Side-chain changes in a nanobody against a Photobacterium HPt domain protein

The target was an HPt domain-containing protein from Photobacterium, possibly just one domain of it: MINYAAFSESMDNDEDMMSMIVELYSAEHGDDVARIKELYANNDMETLFQTVHSLKGVLLTLCEEQATMQLEAIEVLCKNGNKPAAPMIDQVLVEIEKVNQQVTTLPIAN

The starting binder was this nanobody (VHH): EVQLVESGGGVVQPGGSLRLSCAASGFTFSKYPMSWVRQAPGKGPEWVSYISSSGSRTRYADSVKGRFTISRDNSKNTLYLQMNSLRPEDTALYYCAKPSLREGLGGIDLSSQGTLVTVSS

Folding the sequences together gives this model.
Amino acid sequence: MINYAAFSESMDNDEDMMSMIVELYSAEHGDDVARIKELYANNDMETLFQTVHSLKGVLLTLCEEQATMQLEAIEVLCKNGNKPAAPMIDQVLVEIEKVNQQVTTLPIAN
Amino acid sequence: EVQLVESGGGVVQPGGSLRLSCAASGFTFSKYPMSWVRQAPGKGPEWVSYISSSGSRTRYADSVKGRFTISRDNSKNTLYLQMNSLRPEDTALYYCAKPSLREGLGGIDLSSQGTLVTVSS
Repeated sequence: MINYAAFSESMDNDEDMMSMIVELYSAEHGDDVARIKELYANNDMETLFQTVHSLKGVLLTLCEEQATMQLEAIEVLCKNGNKPAAPMIDQVLVEIEKVNQQVTTLPIAN
Repeated sequence: EVQLVESGGGVVQPGGSLRLSCAASGFTFSKYPMSWVRQAPGKGPEWVSYISSSGSRTRYADSVKGRFTISRDNSKNTLYLQMNSLRPEDTALYYCAKPSLREGLGGIDLSSQGTLVTVSS
């Protein structure tokens, strides 16, 4: 889940910048749960790696603490040519869904 | 592919008004915040105004606050800038911008033509 206090501090409490980043997360990554499921089921590890790498970068900007660690582990496996185990994918999707729900309830949410 | 097409510019006298439009296609317009950016002759780009995806949150540069109004119609995929009490220093090429986490938060479409506003007596 997003550490909102850390996110706010990293942005110097700029609510307009924070609101824009959260809106862009929803617009550009709001479907990533479905996308990761599909890529994994189709064994498209190259696109999965790129998707995971992009999502991790954005979640780090949001100061997210749980999904980012799991995405890092998945990213390392993909980079080394290894397929992540299905439970590992299922676990990270749970954490991403929590983030997707959280962003709709943030004080800066529109 | 993302396309932004600006229109509504022209030549007006100081104190005049213009309404700019930006037609958007190639992305889900209603999910994105949008901005107006302008570039005066011989200067770098200057942010003018911002509107959230729903339209509920708006912001303005100090130089235009109280004179310009940003709005959007999500059913028409269109962004607007109502410009009142125009001044010679508002003379610029105006662009609408879609911010992106991949392309940077400034969001100027490099292929866009913009719409020219000239304020001259």

Numbering runs sequentially along each chain, with no antibody scheme applied. All structures and binding outcomes here were computed, and nothing was measured.

The site was a helical surface where the target's hydrophobic Met17, Met20, Leu24, Ala27 and Val58 lay among its acidic Asp16, Glu23 and Glu28. The nanobody reached it with all three binding loops, CDR1, CDR2 and CDR3. Each step below was made on the baseline, meaning the best design up to that point.

Step 1 was Y32K+R57I. In CDR1, Tyr32 had rested on target Leu24, Ala27 and Glu28, hydrogen bonding to the last. In CDR2, Arg57 had paired with target Asp16 and touched Ser19. For the binder carrying these changes, predicted association was disfavored relative to the baseline. It docked differently, with Lys32 making no lasting contact and Ile57 meeting target Asp14. Giving up a ring and a salt bridge together probably undermined the original pose.

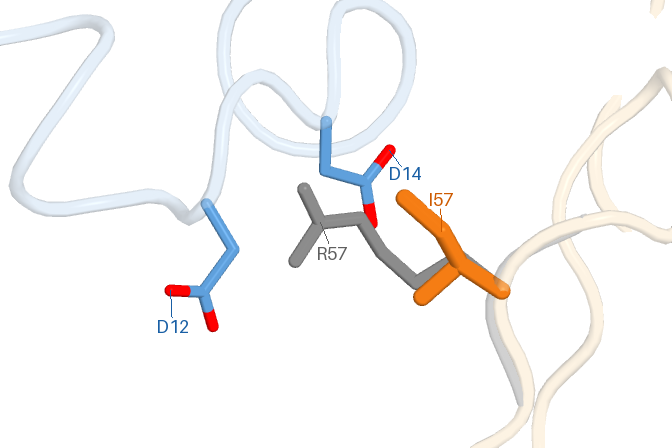
R57I near target Asp12 and Asp14, with the old binder laid onto the new pose, the old side chain gray, the new one orange and target residues blue. Throughout, dashed lines are the polar contacts of just the one model drawn; the discussion ignores those that don't recur across predictions.

Step 2 was L101I+G106L, in CDR3. Leu101 had touched target Leu24 and Val58 and bonded through its backbone to Glu28, while Gly106 had no regular partner. The predicted affinity exceeded that of the baseline, and both changes were kept. Ile101 added target Ile21 to those contacts, Leu106 covered target Met17 and Met20, and binder Lys98 gained a salt bridge to target Glu28, although binder Tyr32 and Ser100 lost their hydrogen bonds to it. Burying more hydrophobic surface likely helped, but neither change can be credited alone.

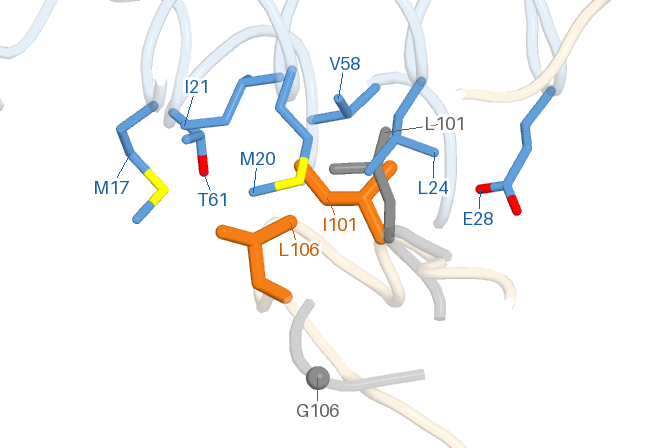
L101I+G106L with target Met17, Met20, Ile21, Leu24 and Val58.

Step 3 was Y50F+S52G, in CDR2. Tyr50 had lain against target Met20, and Ser52 had only grazed target Glu23 and Asn110. In the prediction, the binder ended up binding worse. Phe50 reached target Ser19, Met20 and Glu23, but target Glu28 lost its salt bridge to binder Lys98 and its bond to the Ile101 backbone. Glycine may have loosened the loop, or those polar losses may have outweighed the added packing.

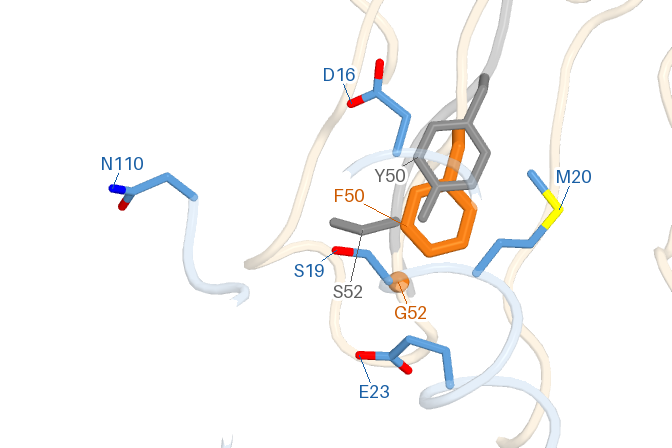
Y50F+S52G with target Ser19, Met20, Glu23 and Asn110.

Step 4 was S53K+G104M. Ser53 in CDR2 had hydrogen bonded to target Glu23, and the backbone of Gly104 in CDR3 to target Thr61. With these changes engineered in, the target was expected to find the binder a far looser partner. No reliable pose emerged, so contacts could not explain the result. Long side chains may have been hard to fit where small residues had approached closely.

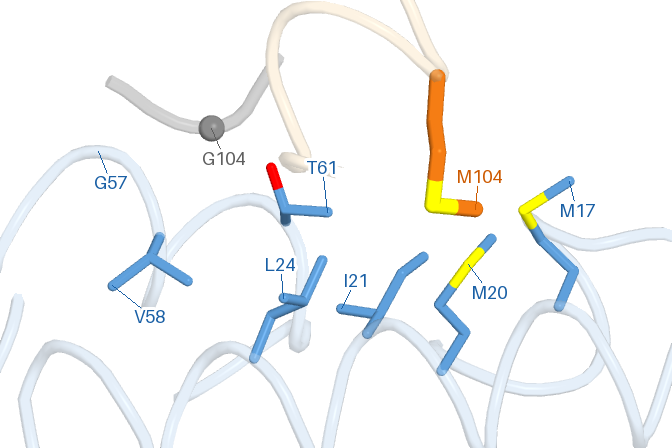
G104M laid onto the earlier design's pose, near target Gly57, Val58 and Thr61.

Step 5 was K31M+Y32K, in CDR1. Lys31 had touched target Ala27 and formed a salt bridge with target Asp31, while Tyr32 had covered target Leu24, Ala27 and Glu28. The computed binding call was a large loss. The binder could not be placed with confidence, plausibly because the loop had lost both a charge pair and an aromatic surface.

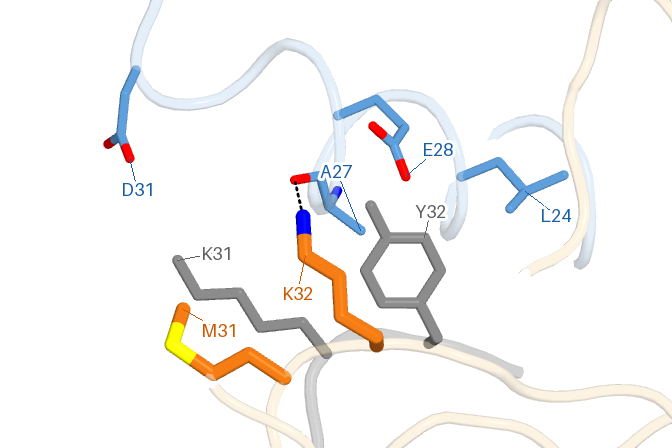
K31M+Y32K with target Leu24, Ala27, Glu28 and Asp31.

Step 6 was Y32F+S52F. Tyr32 had those same contacts, and Ser52 had sat at the fringe of target Glu23 and Asn110. For this variant, modelled association was strongly disfavored relative to the baseline. Phe52 pressed against target Ser19, Glu23 and Asn110, but Phe32 missed target Leu24, and the Ile101 backbone let go of target Glu28. A bulky ring against polar residues may have disturbed the fit elsewhere.

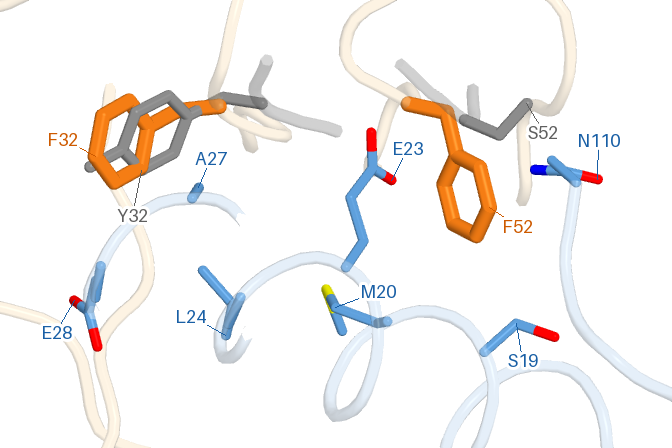
Y32F+S52F with target Ser19, Glu23, Leu24, Ala27, Glu28 and Asn110.

Step 7 was Y50F+R59W, at the two ends of CDR2. Tyr50 had touched target Met20, and Arg59 had made a salt bridge with target Asp16. The computed affinity conferred by the pair exceeded the baseline's, so both were carried forward. In a shifted pose, Phe50 contacted target Met20, Glu23 and Leu24. Trp59 stretched across target Asp16, Ser19, Met20 and Glu23, hydrogen bonding to Ser19, and framework Trp47 also met target Met20. Broad aromatic cover of the helix was apparently worth more than the salt bridge. Y50F had also appeared in step 3, so its companion change mattered.

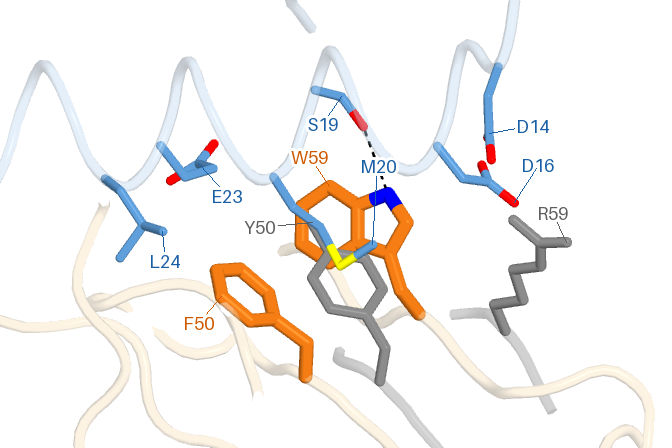
Y50F+R59W with target Asp16, Ser19, Met20, Glu23 and Leu24.

Step 8 was W59R+I101L, restoring two starting residues. Trp59 had spanned the helix as just described, and Ile101 had sat against target Leu24, Tyr25 and Val58. The binder was predicted to end up binding worse. The pose moved, Arg59 paired with target Asp14, Leu101 missed target Tyr25, and binder Trp47 left target Met20. Thinner hydrophobic packing was the likely cost.

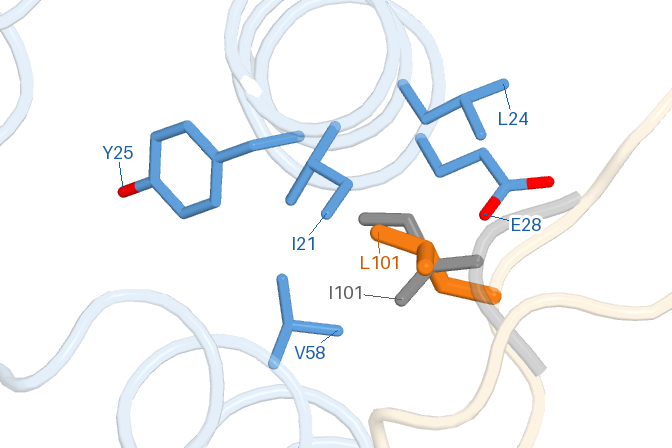
I101L with target Ile21, Leu24, Tyr25, Glu28 and Val58.

Step 9 was K31F+P33Y, in CDR1. Lys31 had paired with target Asp31, and Pro33 had nestled against target Glu23, Leu24 and Ala27. With both built in, the target was predicted to find a much looser partner. There was no trustworthy pose to inspect, though a tyrosine could well have been too large for the proline's place.

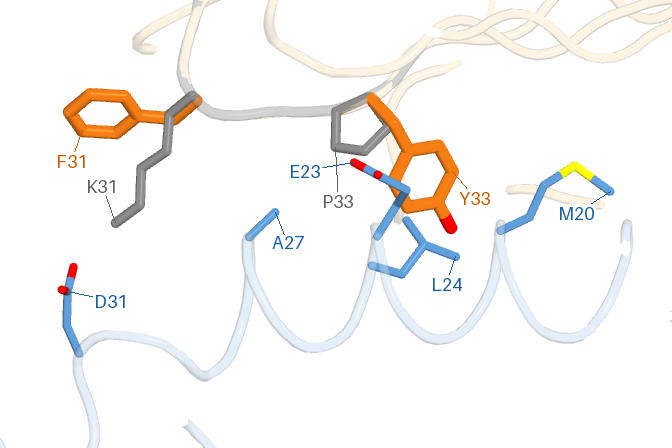
K31F+P33Y laid onto the earlier design's pose, with target Glu23, Leu24, Ala27 and Asp31.

Step 10 was S100T+I101F, in CDR3. Ser100 had brushed target Leu24 and Glu28, and Ile101 had contacted target Leu24, Tyr25 and Val58. The predicted binding call was essentially no change, and the baseline stayed. Thr100 remained marginal. Phe101 added target Ile21 and kept the backbone bond to Glu28, while binder Phe50 lost target Leu24. The patch seemed to accept a larger hydrophobe without rewarding it.

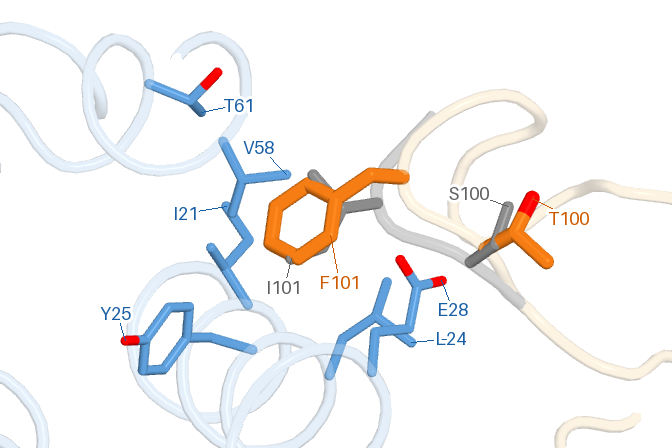
S100T+I101F with target Ile21, Leu24, Tyr25, Glu28 and Val58.

Step 11 was R57Q+W59K, in CDR2. Arg57 had paired with target Glu23, bonded to the backbone of target Ile108 and touched Asn110, while Trp59 had lain along the helix. For the binder carrying this pair, computed association was heavily disfavored relative to the baseline. No dependable pose was found. Presumably lysine could not replace the broad indole ring, or glutamine the arginine's charge.

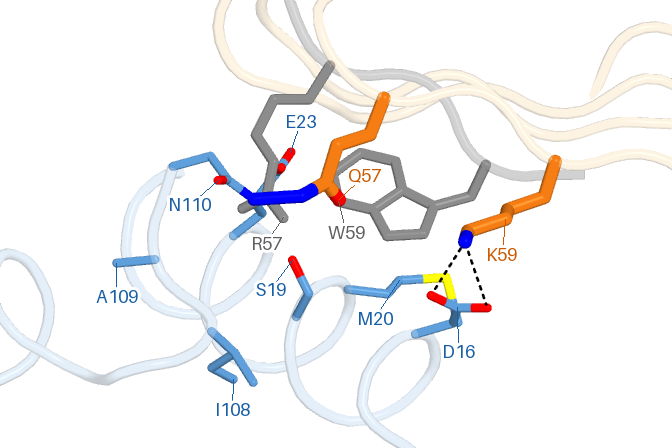
R57Q+W59K with target Asp16, Ser19, Met20, Glu23, Ile108 and Asn110.

Step 12 was S53Y+L105I. Ser53 had by now only skimmed target Glu23 and Ala27, while Leu105 in CDR3 had leaned on target Met17 and Met20. The modelled affinity trailed the baseline's by a wide margin. Tyr53 made just a backbone bond to target Glu23, Ile105 held no stable contact, and Trp59 lost its bond to target Ser19. The variant seemed to have traded useful methionine packing for bulk that found no partner.

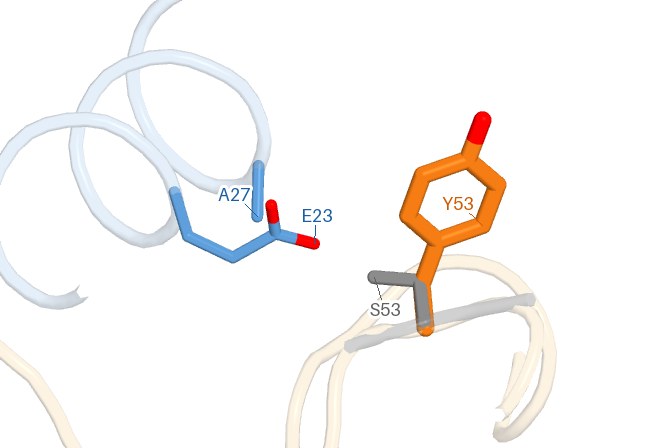
S53Y with target Glu23 and Ala27.

Step 13 was S53R+W59N. Ser53 had made the same light contacts, and Trp59 had covered target Asp16, Ser19, Met20 and Glu23. As modelled, the binder ended up binding far worse. In a shifted pose, Arg53 formed a salt bridge with target Glu23 and Asn59 bonded to target Asp16, but binder Trp47 came off target Met20. The new polar pairs, which must compete with water, probably could not repay the lost packing.

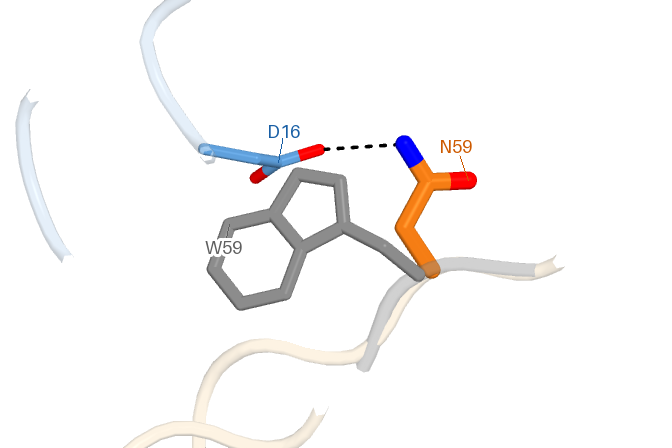
W59N beside target Asp16, with the old binder laid onto the new pose.

Step 14 was Y32W+W59R. Tyr32 had touched only target Ala27 in this baseline, and Trp59 had bridged from target Asp16 to Glu23. With these in place, the target was expected to find the binder a far looser partner. Yet Trp32 added target Glu28, and Arg59 bonded to target Asp16, Ser19 and the Ile108 backbone. The contacts did not readily explain so large a drop, though position 59 no longer covered target Met20 and Phe50 lost target Leu24.

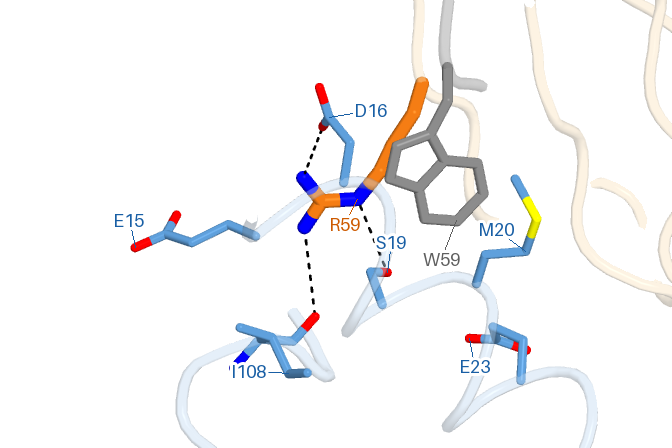
W59R with target Asp16, Ser19, Met20, Glu23 and Ile108.

Step 15 was F50Y+I101L. Phe50 had met target Met20, Glu23 and Leu24, and Ile101 had met target Leu24, Tyr25 and Val58. The computed binding call was a loss. Leu101 kept those partners, but the pose slid, Tyr50 held only target Met20, and Trp59 lost its bond to target Ser19. The added hydroxyl may have suited this arrangement poorly, though the leucine could have contributed too.

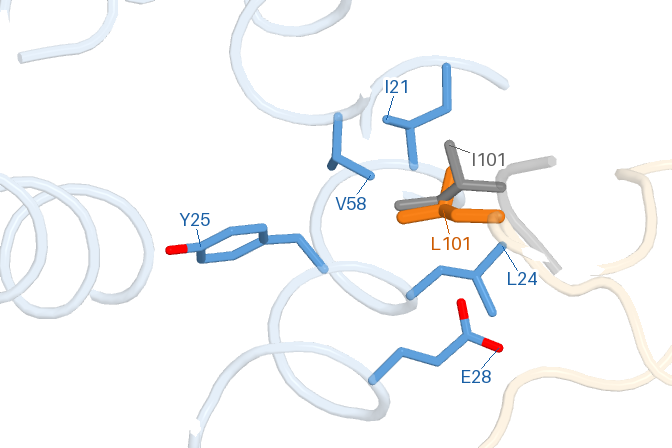
I101L among target Ile21, Leu24, Tyr25, Glu28 and Val58.

Step 16 was K31M+I101Y. Lys31 had paired with target Asp31, and Ile101 had filled its hydrophobic patch with its backbone bonded to target Glu28. For this binder, predicted association was disfavored relative to the baseline. It adopted another pose, with Met31 on target Gln50 and Tyr101 on target His53, Ser54 and Gly57. Since phenylalanine had been tolerated at 101, the hydroxyl or the missing salt bridge was a likelier cause than ring size.

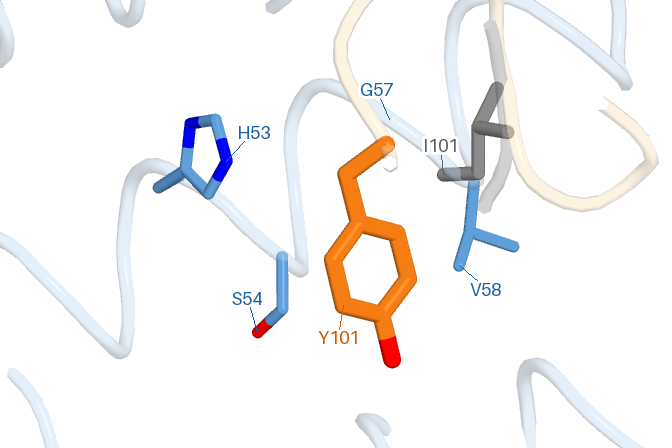
I101Y near target His53, Ser54, Gly57 and Val58, with the old binder laid onto the new pose.

Step 17 was S53A+L105P. Ser53 had hardly reached target Glu23 and Ala27, and Leu105 had rested on target Met17 and Met20. The predicted affinity exceeded that of the baseline, and both changes were kept. Ala53 stayed peripheral, while Pro105 touched both methionines plus target Ile21 and Leu24. Proline's compact ring may have fitted closer and stiffened CDR3, although its effect was not separated from the alanine's.

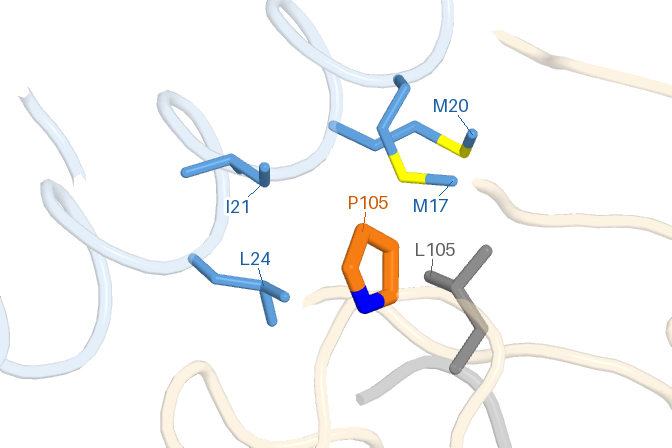
L105P with target Met17, Met20, Ile21 and Leu24.

Step 18 was W59R+S100T. Trp59 had still covered target Asp16, Ser19, Met20 and Glu23, and Ser100 had grazed target Leu24 and Glu28. The binder was predicted to end up binding far worse. Thr100 bonded to target Glu28, but the pose shifted and Arg59 held only a salt bridge to target Asp14. Binder Lys31, Pro33 and Trp47 each lost a contact. As S100T had been tolerated in step 10, removing the tryptophan was the more likely cause.

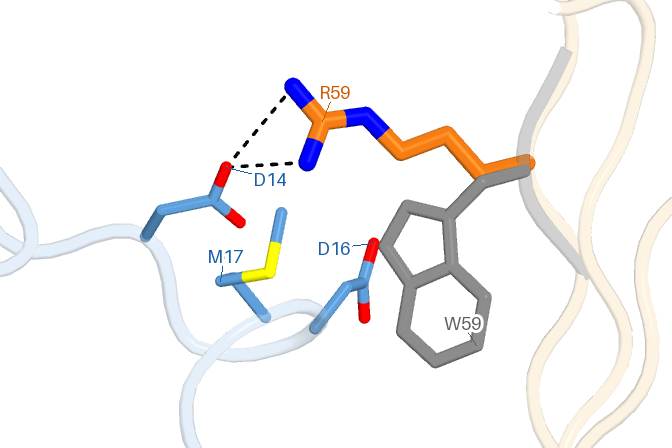
W59R near target Asp14, Asp16 and Met17, with the old binder laid onto the new pose.

The best design came from step 17 and was predicted to bind far better than the start. It carried Y50F+S53A+R59W+L101I+L105P+G106L: EVQLVESGGGVVQPGGSLRLSCAASGFTFSKYPMSWVRQAPGKGPEWVSFISASGSRTWYADSVKGRFTISRDNSKNTLYLQMNSLRPEDTALYYCAKPSIREGPLGIDLSSQGTLVTVSS

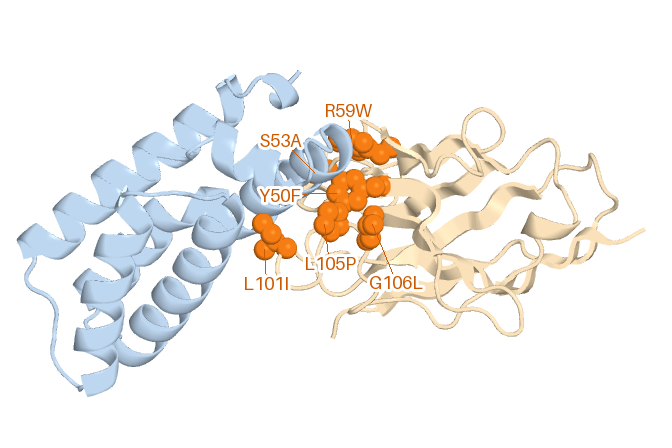
The whole final complex, with the target pale blue, the binder pale orange and side chains that differ from the start as orange spheres.

Overall, the predictions favored close hydrophobic cover of target Met17, Met20, Ile21 and Leu24. On the binder, that meant an aromatic group of Trp47, Phe50 and Trp59, together with nonpolar Ile101, Pro105 and Leu106 in CDR3, with phenylalanine also tolerated at 101. Around that core, the favored design kept a compact Pro33, Tyr32 on target Ala27, Lys31 paired with target Asp31, Arg57 bonded to the backbone near the target's C-terminus, and the backbone of residue 101 bonded to target Glu28.

The predictions disfavored every variant that put a large residue at binder position 52 or 53, altered positions 31 to 33, or exchanged Trp59 for a charged or polar side chain. Changes always came in pairs, so these preferences are inferences. Still, acidic as the site was, new salt bridges never made up for lost aromatic packing in the predictions.